A minibinder against an Exiguobacterium glutaredoxin family protein

The starting design is a 68-residue, three-helix minibinder that lays its third helix across a glutaredoxin family protein from Exiguobacterium. All structures and outcomes here are computed, and none has been confirmed by experiment.

Target sequence: MKITVYTSENCTFCKLQKEFMLEKGLNYTNVNIYESKEKFDAFKSEDGIGTPLTIVEKDNGEKVKIHGFNLLEIEKQLQLSDNN

Starting design: SLDDLKDLLEKVMGKPTRKSLKKKYDEIFKLAELFEEKFEKSDDDEEKKIYLFYFTNLLGVLELVKKN

The binder's Leu9, Tyr54, Asn57, Leu58 and Val61 gather around target Phe13. Along helix 3, binder Phe53 rests on the target's loops, Leu64 meets target Phe69 and Leu71, and Lys67 forms a salt bridge with target Glu75. From helix 2, binder Arg18 pairs with target Glu23. Mutations are always in the binder, and each design is built on and compared with the current lead, initially this sequence.

The first design, Asn57→Asp/Val61→Ser, would make binding far weaker on this prediction. In the lead, both residues touch target Phe13, and Asn57 hydrogen-bonds to the backbone of target Phe69. The variant cannot be placed reliably. Burying a charge that lacks asparagine's donor group may be costly, as may putting polar serine beside an aromatic ring.

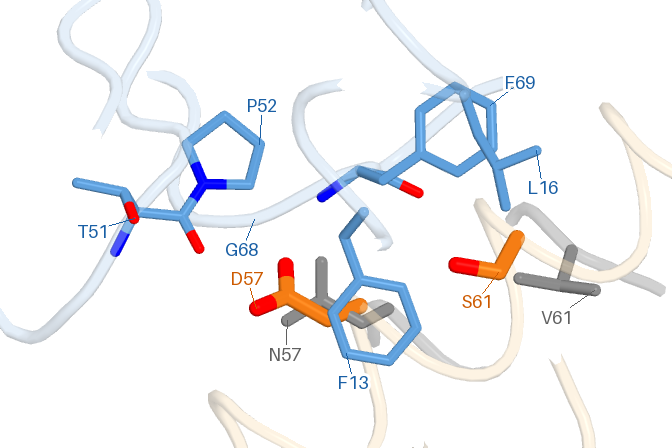
Asn57→Asp/Val61→Ser overlaid on the lead's pose near target Phe13 and Phe69, with old side chains gray, new ones orange and target residues blue. The close-ups each come from a single predicted structure, whose polar contacts are dashed; a bond that most other predictions lack is treated as absent in the text.

Leu9→Gln/Lys49→Gly, compared with the current lead, produces looser predicted binding. Gln9 in helix 1 still meets target Phe13, and position 49 grazes target Ile49 as before, but binder Phe53 and Asn57 lose contact with target Ile49 and Gly68, respectively. Glutamine may be too polar a partner for the ring, or glycine may loosen helix 3.

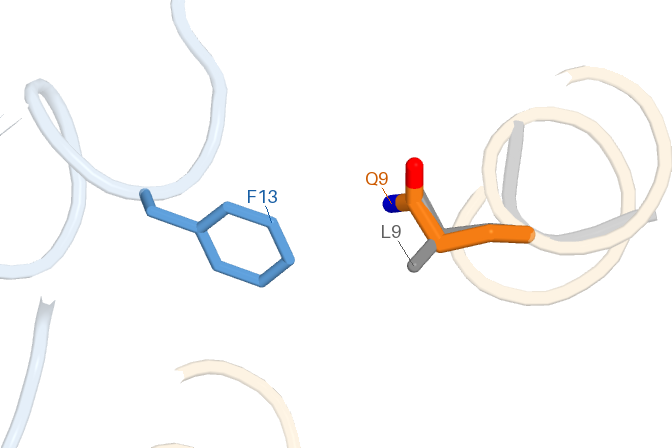
Leu9→Gln beside target Phe13.

For Gly14→Asn/Leu64→Tyr, the predicted outcome is a gain of affinity. Loop position 14 has no lasting contact in either form. Where Leu64 touched target Phe69 and Leu71, tyrosine spreads over target Leu16, Phe20, Glu23 and Phe69 and hydrogen-bonds to Glu23. Binder Pro16 also gains a backbone hydrogen bond to target Lys15, and binder Val61 reaches target Leu16. The larger ring plausibly covers this mostly nonpolar patch better, although its effect is not isolated. Both mutations are carried forward.

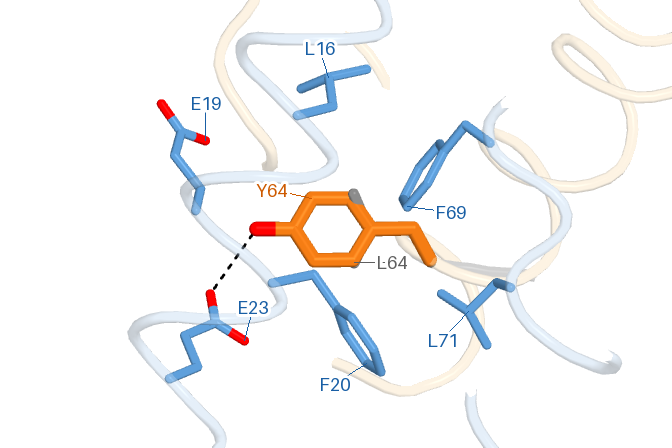
Leu64→Tyr among target Leu16, Phe20, Glu23 and Phe69.

Bearing Met13→Ile/Tyr64→His, the binder is expected to bind less strongly. Met13 in helix 1 lies against target Thr12 and Phe13, whereas isoleucine reaches only Thr12. Histidine keeps target Phe20 and Phe69 but gives up Leu16 and Glu23, and binder Pro16 loses its hydrogen bond. Both replacements have less reach, which may explain the decline.

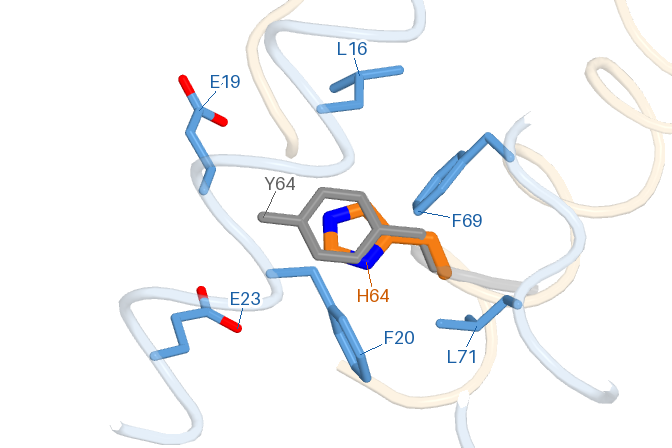
Tyr64→His with target Leu16, Phe20, Glu23 and Phe69.

With Arg18→Ser/Lys48→Arg, modelled binding weakens. Short, neutral serine cannot keep the salt bridge to target Glu23, and binder Tyr64 slips off target Leu16. Position 48 makes no consistent contact before or after, so the lost charge pair is the likelier cause.

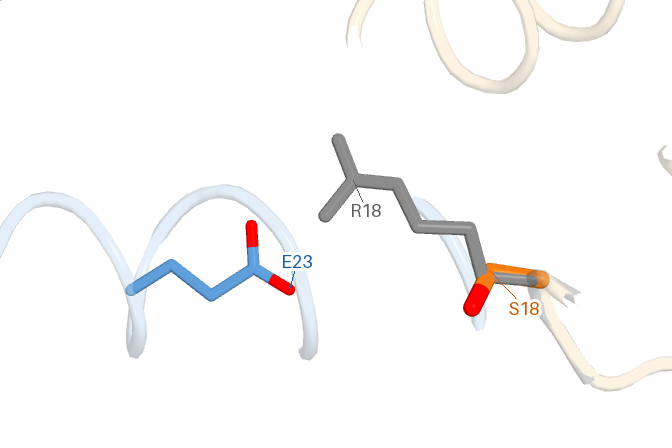
Arg18→Ser opposite target Glu23.

On this prediction, Phe53→Met/Asn57→Tyr would make binding much weaker. In the lead, Phe53 covers target Ile49, Gly50, Thr51, His67 and Gly68, while Asn57 sits close against the target backbone. No dependable pose emerges for the variant. Tyrosine may be too bulky for the asparagine's place, and flexible methionine may be a poor substitute for a flat ring.

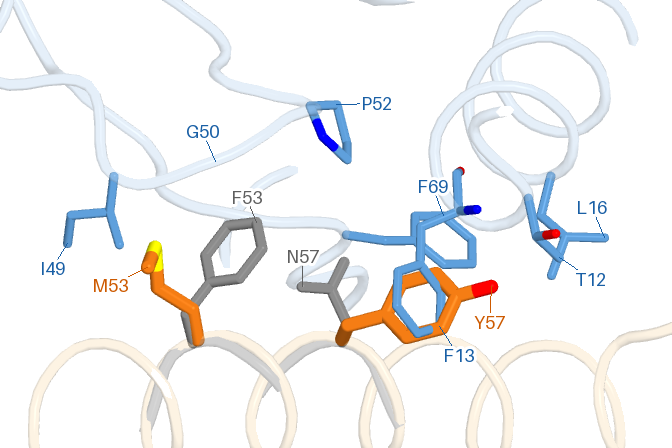
Phe53→Met/Asn57→Tyr overlaid on the lead's pose near target Phe13, Ile49, Gly50 and Phe69.

Leu58→Tyr, compared with the current lead, produces far looser predicted binding. Both side chains touch target Phe13, and binder Tyr64 even adds a hydrogen bond to target Glu19, so the contacts do not explain the drop. One possibility is that a large ring with a hydroxyl fits badly in a space suited to leucine.

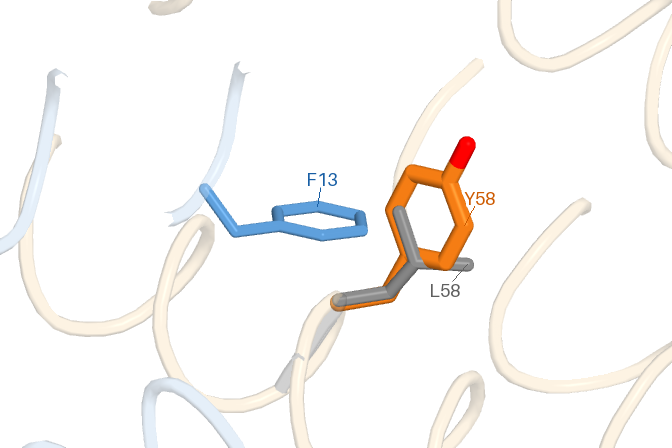
Leu58→Tyr next to target Phe13.

For Val61→Ile/Tyr64→Leu, the computed outcome is a loss of affinity. Isoleucine adds target Phe69 to valine's contacts, but Leu64 falls back to target Phe69 and Leu71, leaving Leu16, Phe20 and Glu23. The binder also loses the Pro16 hydrogen bond, the contact of Phe53 with target His67 and that of Leu58 with target Phe13. Since Asn14 is still present, this supports tyrosine as the source of the earlier gain, though Ile61 may carry its own cost.

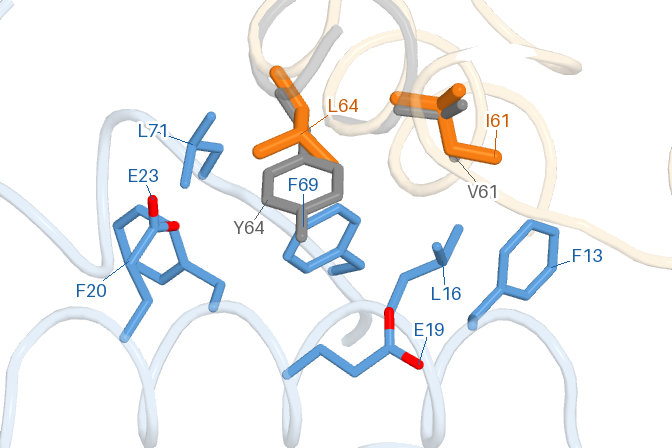
Val61→Ile/Tyr64→Leu with target Phe13, Leu16, Phe20, Phe69 and Leu71.

Bearing Asn57→Leu/Tyr64→Val, the binder is predicted to bind far less strongly. Its position on the target is too uncertain to read contacts from. Leucine is close to asparagine in size but its side chain cannot hydrogen-bond to the backbone of target Phe69, and valine is probably too short to span tyrosine's patch. Either loss could matter.

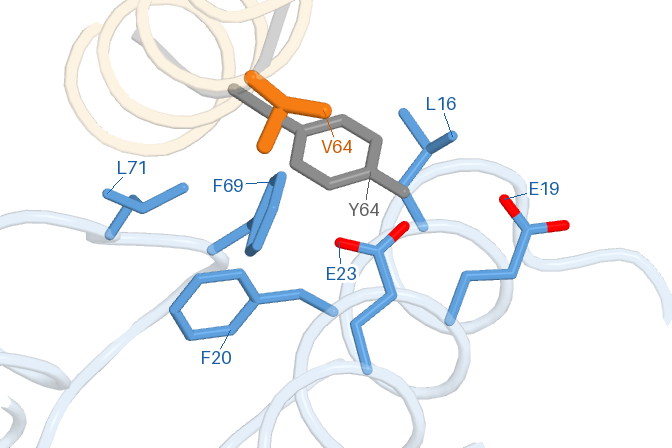
Tyr64→Val overlaid on the lead's pose near target Leu16, Phe20, Glu23 and Phe69.

With Met13→Leu, predicted binding holds about steady. Leucine preserves the contacts with target Thr12 and Phe13, which isoleucine did only in part. A nonpolar side chain of suitable shape seems sufficient here, with no need for sulfur. The lead keeps methionine.

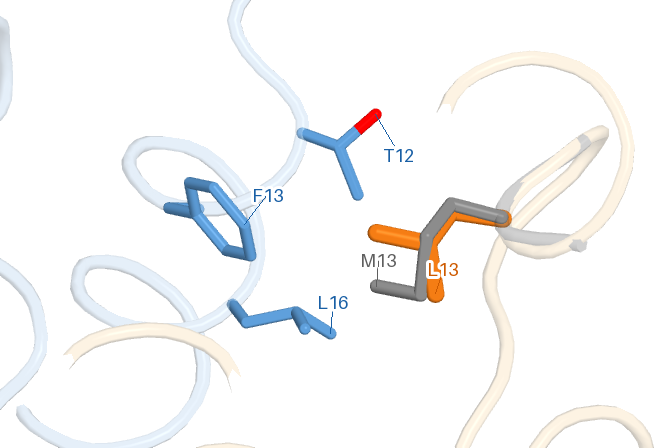
Met13→Leu beside target Thr12, Phe13 and Leu16.

Tyr64→Ala/Lys67→Glu would, as modelled, make binding far weaker. Alanine retains only target Phe69, and binder Pro16 again loses its hydrogen bond. Glu67 replaces the salt bridge to target Glu75 with two neighboring negative charges. Lost packing and repulsion probably both contribute.

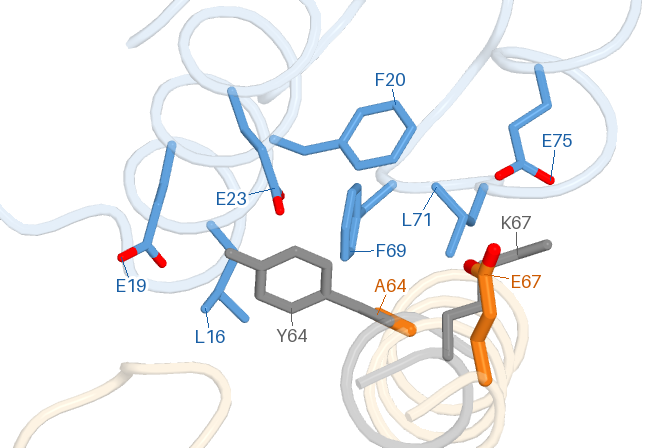
Tyr64→Ala/Lys67→Glu with target Phe20, Phe69, Leu71 and Glu75.

Glu63→Asp, set against the current lead, produces roughly equivalent predicted binding. Glutamate lies along target Leu71 and Leu72, while the shorter aspartate reaches only Leu71. The Leu72 contact therefore appears to add little. The mutation is not kept.

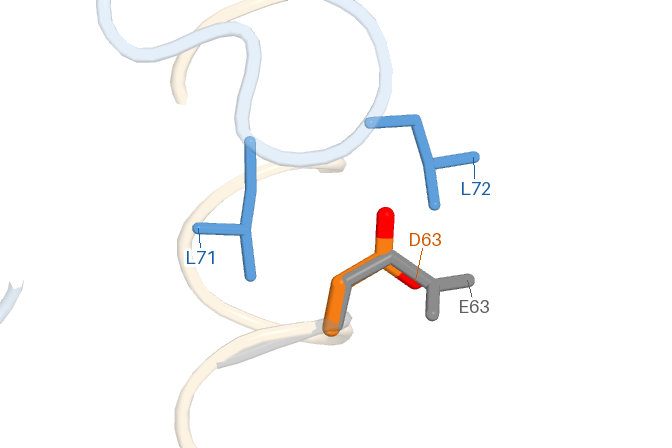
Glu63→Asp near target Leu71 and Leu72.

For Lys49→Pro/Phe53→Gln, the predicted outcome is a loss of affinity. Position 49 still only brushes target Ile49. Gln53 hydrogen-bonds to the backbone of target Gly50 and stays against Gly68, but abandons Ile49, Thr51 and His67. Binder Met13 and Asn57 also lose target Phe13 and Gly68, respectively. The new bond may not repay the lost aromatic surface, and proline, which lacks a backbone NH, may disturb helix 3.

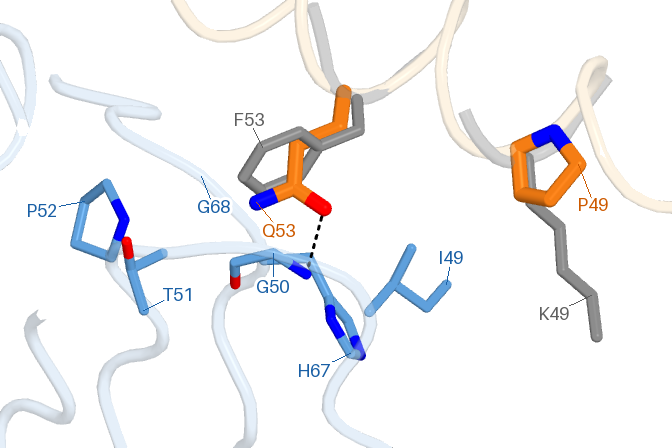
Lys49→Pro/Phe53→Gln with target Ile49, Gly50, Thr51, His67 and Gly68.

Bearing Lys67→Arg, the binder is expected to bind more strongly. Arginine keeps the salt bridge to target Glu75, although it comes near the positive target Lys24, and binder Tyr64 gains a hydrogen bond to target Glu19. That bond has also appeared in poorer designs, so a likelier explanation is that the broad guanidinium group pairs better with the carboxylate. This design becomes the current lead.

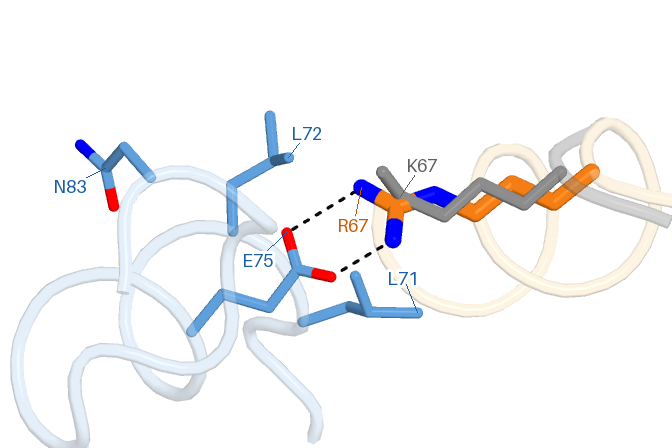
Lys67→Arg near target Leu71, Leu72 and Glu75.

With Leu52→Lys, computed binding is about unchanged. Although this position belongs to helix 3, neither side chain settles against the target, which may be why the charge is tolerated. Leucine stays in the lead.

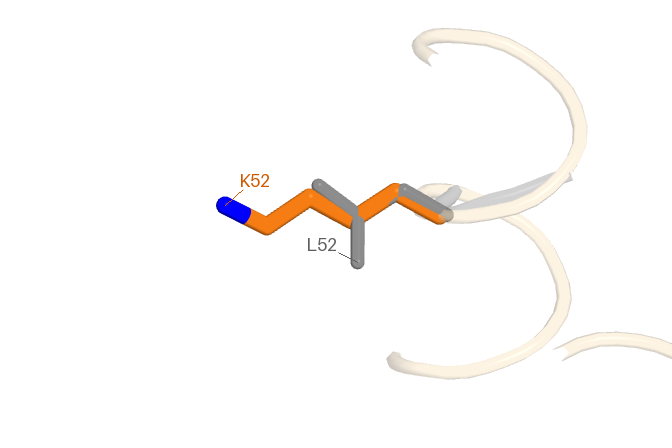
Leu52→Lys, with no target residue close enough to draw.

On this prediction, Leu34→Lys/Asn68→Gln would make binding stronger. Neither position 34 in helix 2 nor position 68 at the chain's end makes a persistent target contact before or after, so the contacts offer no explanation. An effect on the binder's own fold is conceivable. Both mutations join the current lead.

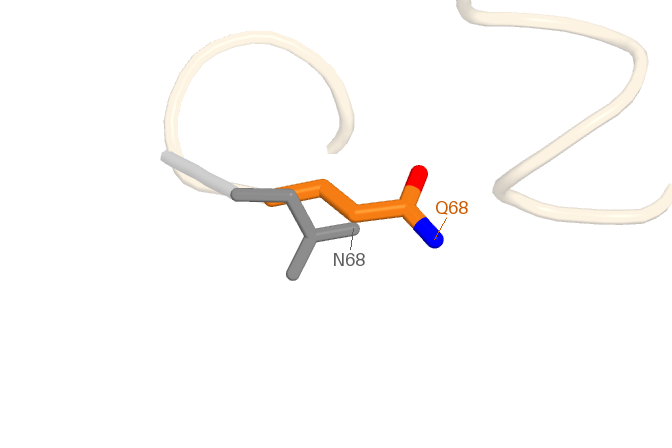
Asn68→Gln, with no target residue within drawing distance.

Thr17→Val, compared with the current lead, produces looser predicted binding. This loop threonine has no regular target partner. Valine just grazes target Lys15, while binder Met13 loses target Phe13. The two side chains are nearly the same shape, so threonine's hydroxyl may help to hold the loop leading into helix 2.

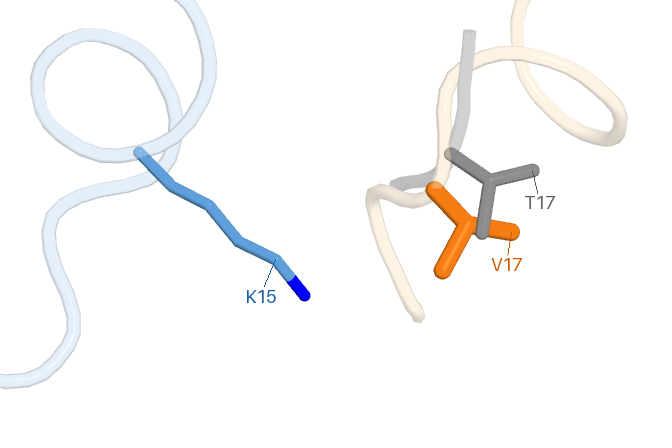
Thr17→Val beside target Lys15.

For Thr17→Val/Leu52→Lys, the modelled outcome is a loss of affinity. Valine makes glancing contact with target Lys15 and Leu16, and position 52 remains without a partner. Given how each mutation behaved alone, valine is probably responsible.

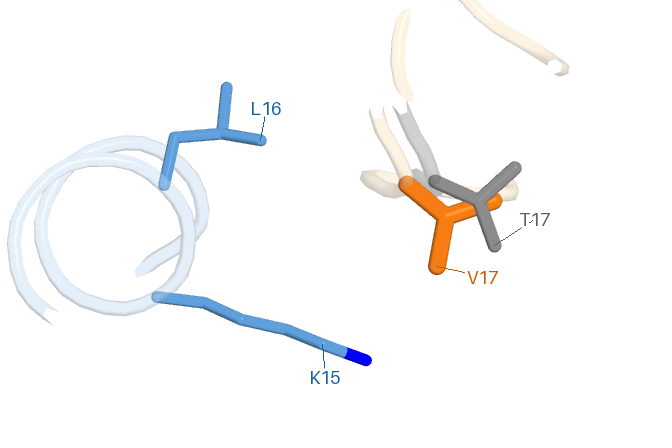
Thr17→Val near target Lys15 and Leu16.

Bearing Tyr54→Gln/Val61→Ala, the binder is predicted to bind less strongly. Tyr54 presses on target Phe13, and Val61 on target Phe13 and Leu16. Their replacements only skim these residues, with alanine also brushing target Phe69, and binder Asn57 loses target Gly68. Thinner nonpolar cover around target Phe13 is a likely cause, though the two mutations cannot be separated.

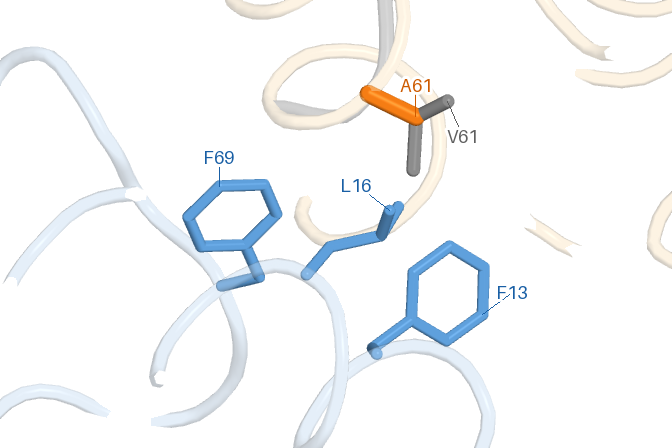
Val61→Ala with target Phe13, Leu16 and Phe69.

The best design overall carries Gly14→Asn/Leu34→Lys/Leu64→Tyr/Lys67→Arg/Asn68→Gln. Its predicted binding is far better than that of the start, and its interface is modelled with confidence.

Final design: SLDDLKDLLEKVMNKPTRKSLKKKYDEIFKLAEKFEEKFEKSDDDEEKKIYLFYFTNLLGVLEYVKRQ

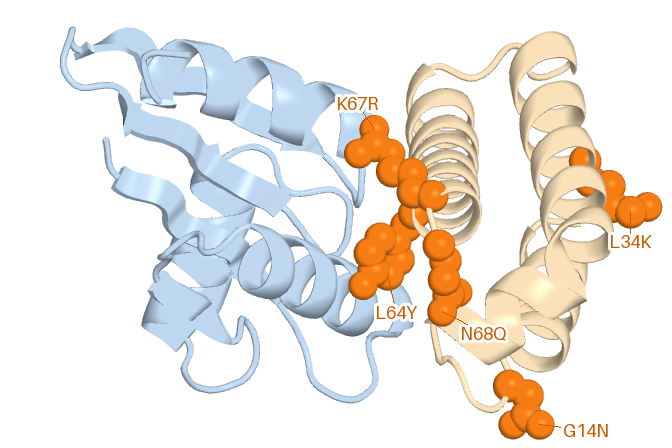
The final complex, with the target pale blue, the binder pale orange and side chains that differ from the start as orange spheres.

Against this target, the predictions favor a close, largely nonpolar enclosure of target Phe13, supplied by binder Leu9, Tyr54, Leu58, Val61 and methionine or leucine at position 13. On the target's loops they favor the flat ring of binder Phe53 and the small amide of binder Asn57, which bonds to the backbone of target Phe69. Every design that replaces Asn57 fares far worse, although each also carries a second mutation.

Further along the binder, they favor tyrosine at position 64, covering target Leu16, Phe20, Phe69 and Leu71. Its hydrogen bonds are absent from the final model, so packing appears to be its more dependable contribution. Positive side chains at binder positions 18 and 67 answer target Glu23 and Glu75, with arginine preferred to lysine at 67. Binder positions 52 and 63 tolerate the changes tried, and Lys34 with Gln68 helps for reasons that remain unclear.

The clearest binder mutations to avoid are Leu58→Tyr and Thr17→Val, each unfavorable by itself. The paired mutations also argue against smaller side chains at position 64, smaller or more polar ones around target Phe13, loss of the ring at position 53, glycine or proline at position 49 of the binder's third helix, and removal or reversal of the charges that face the target's glutamates.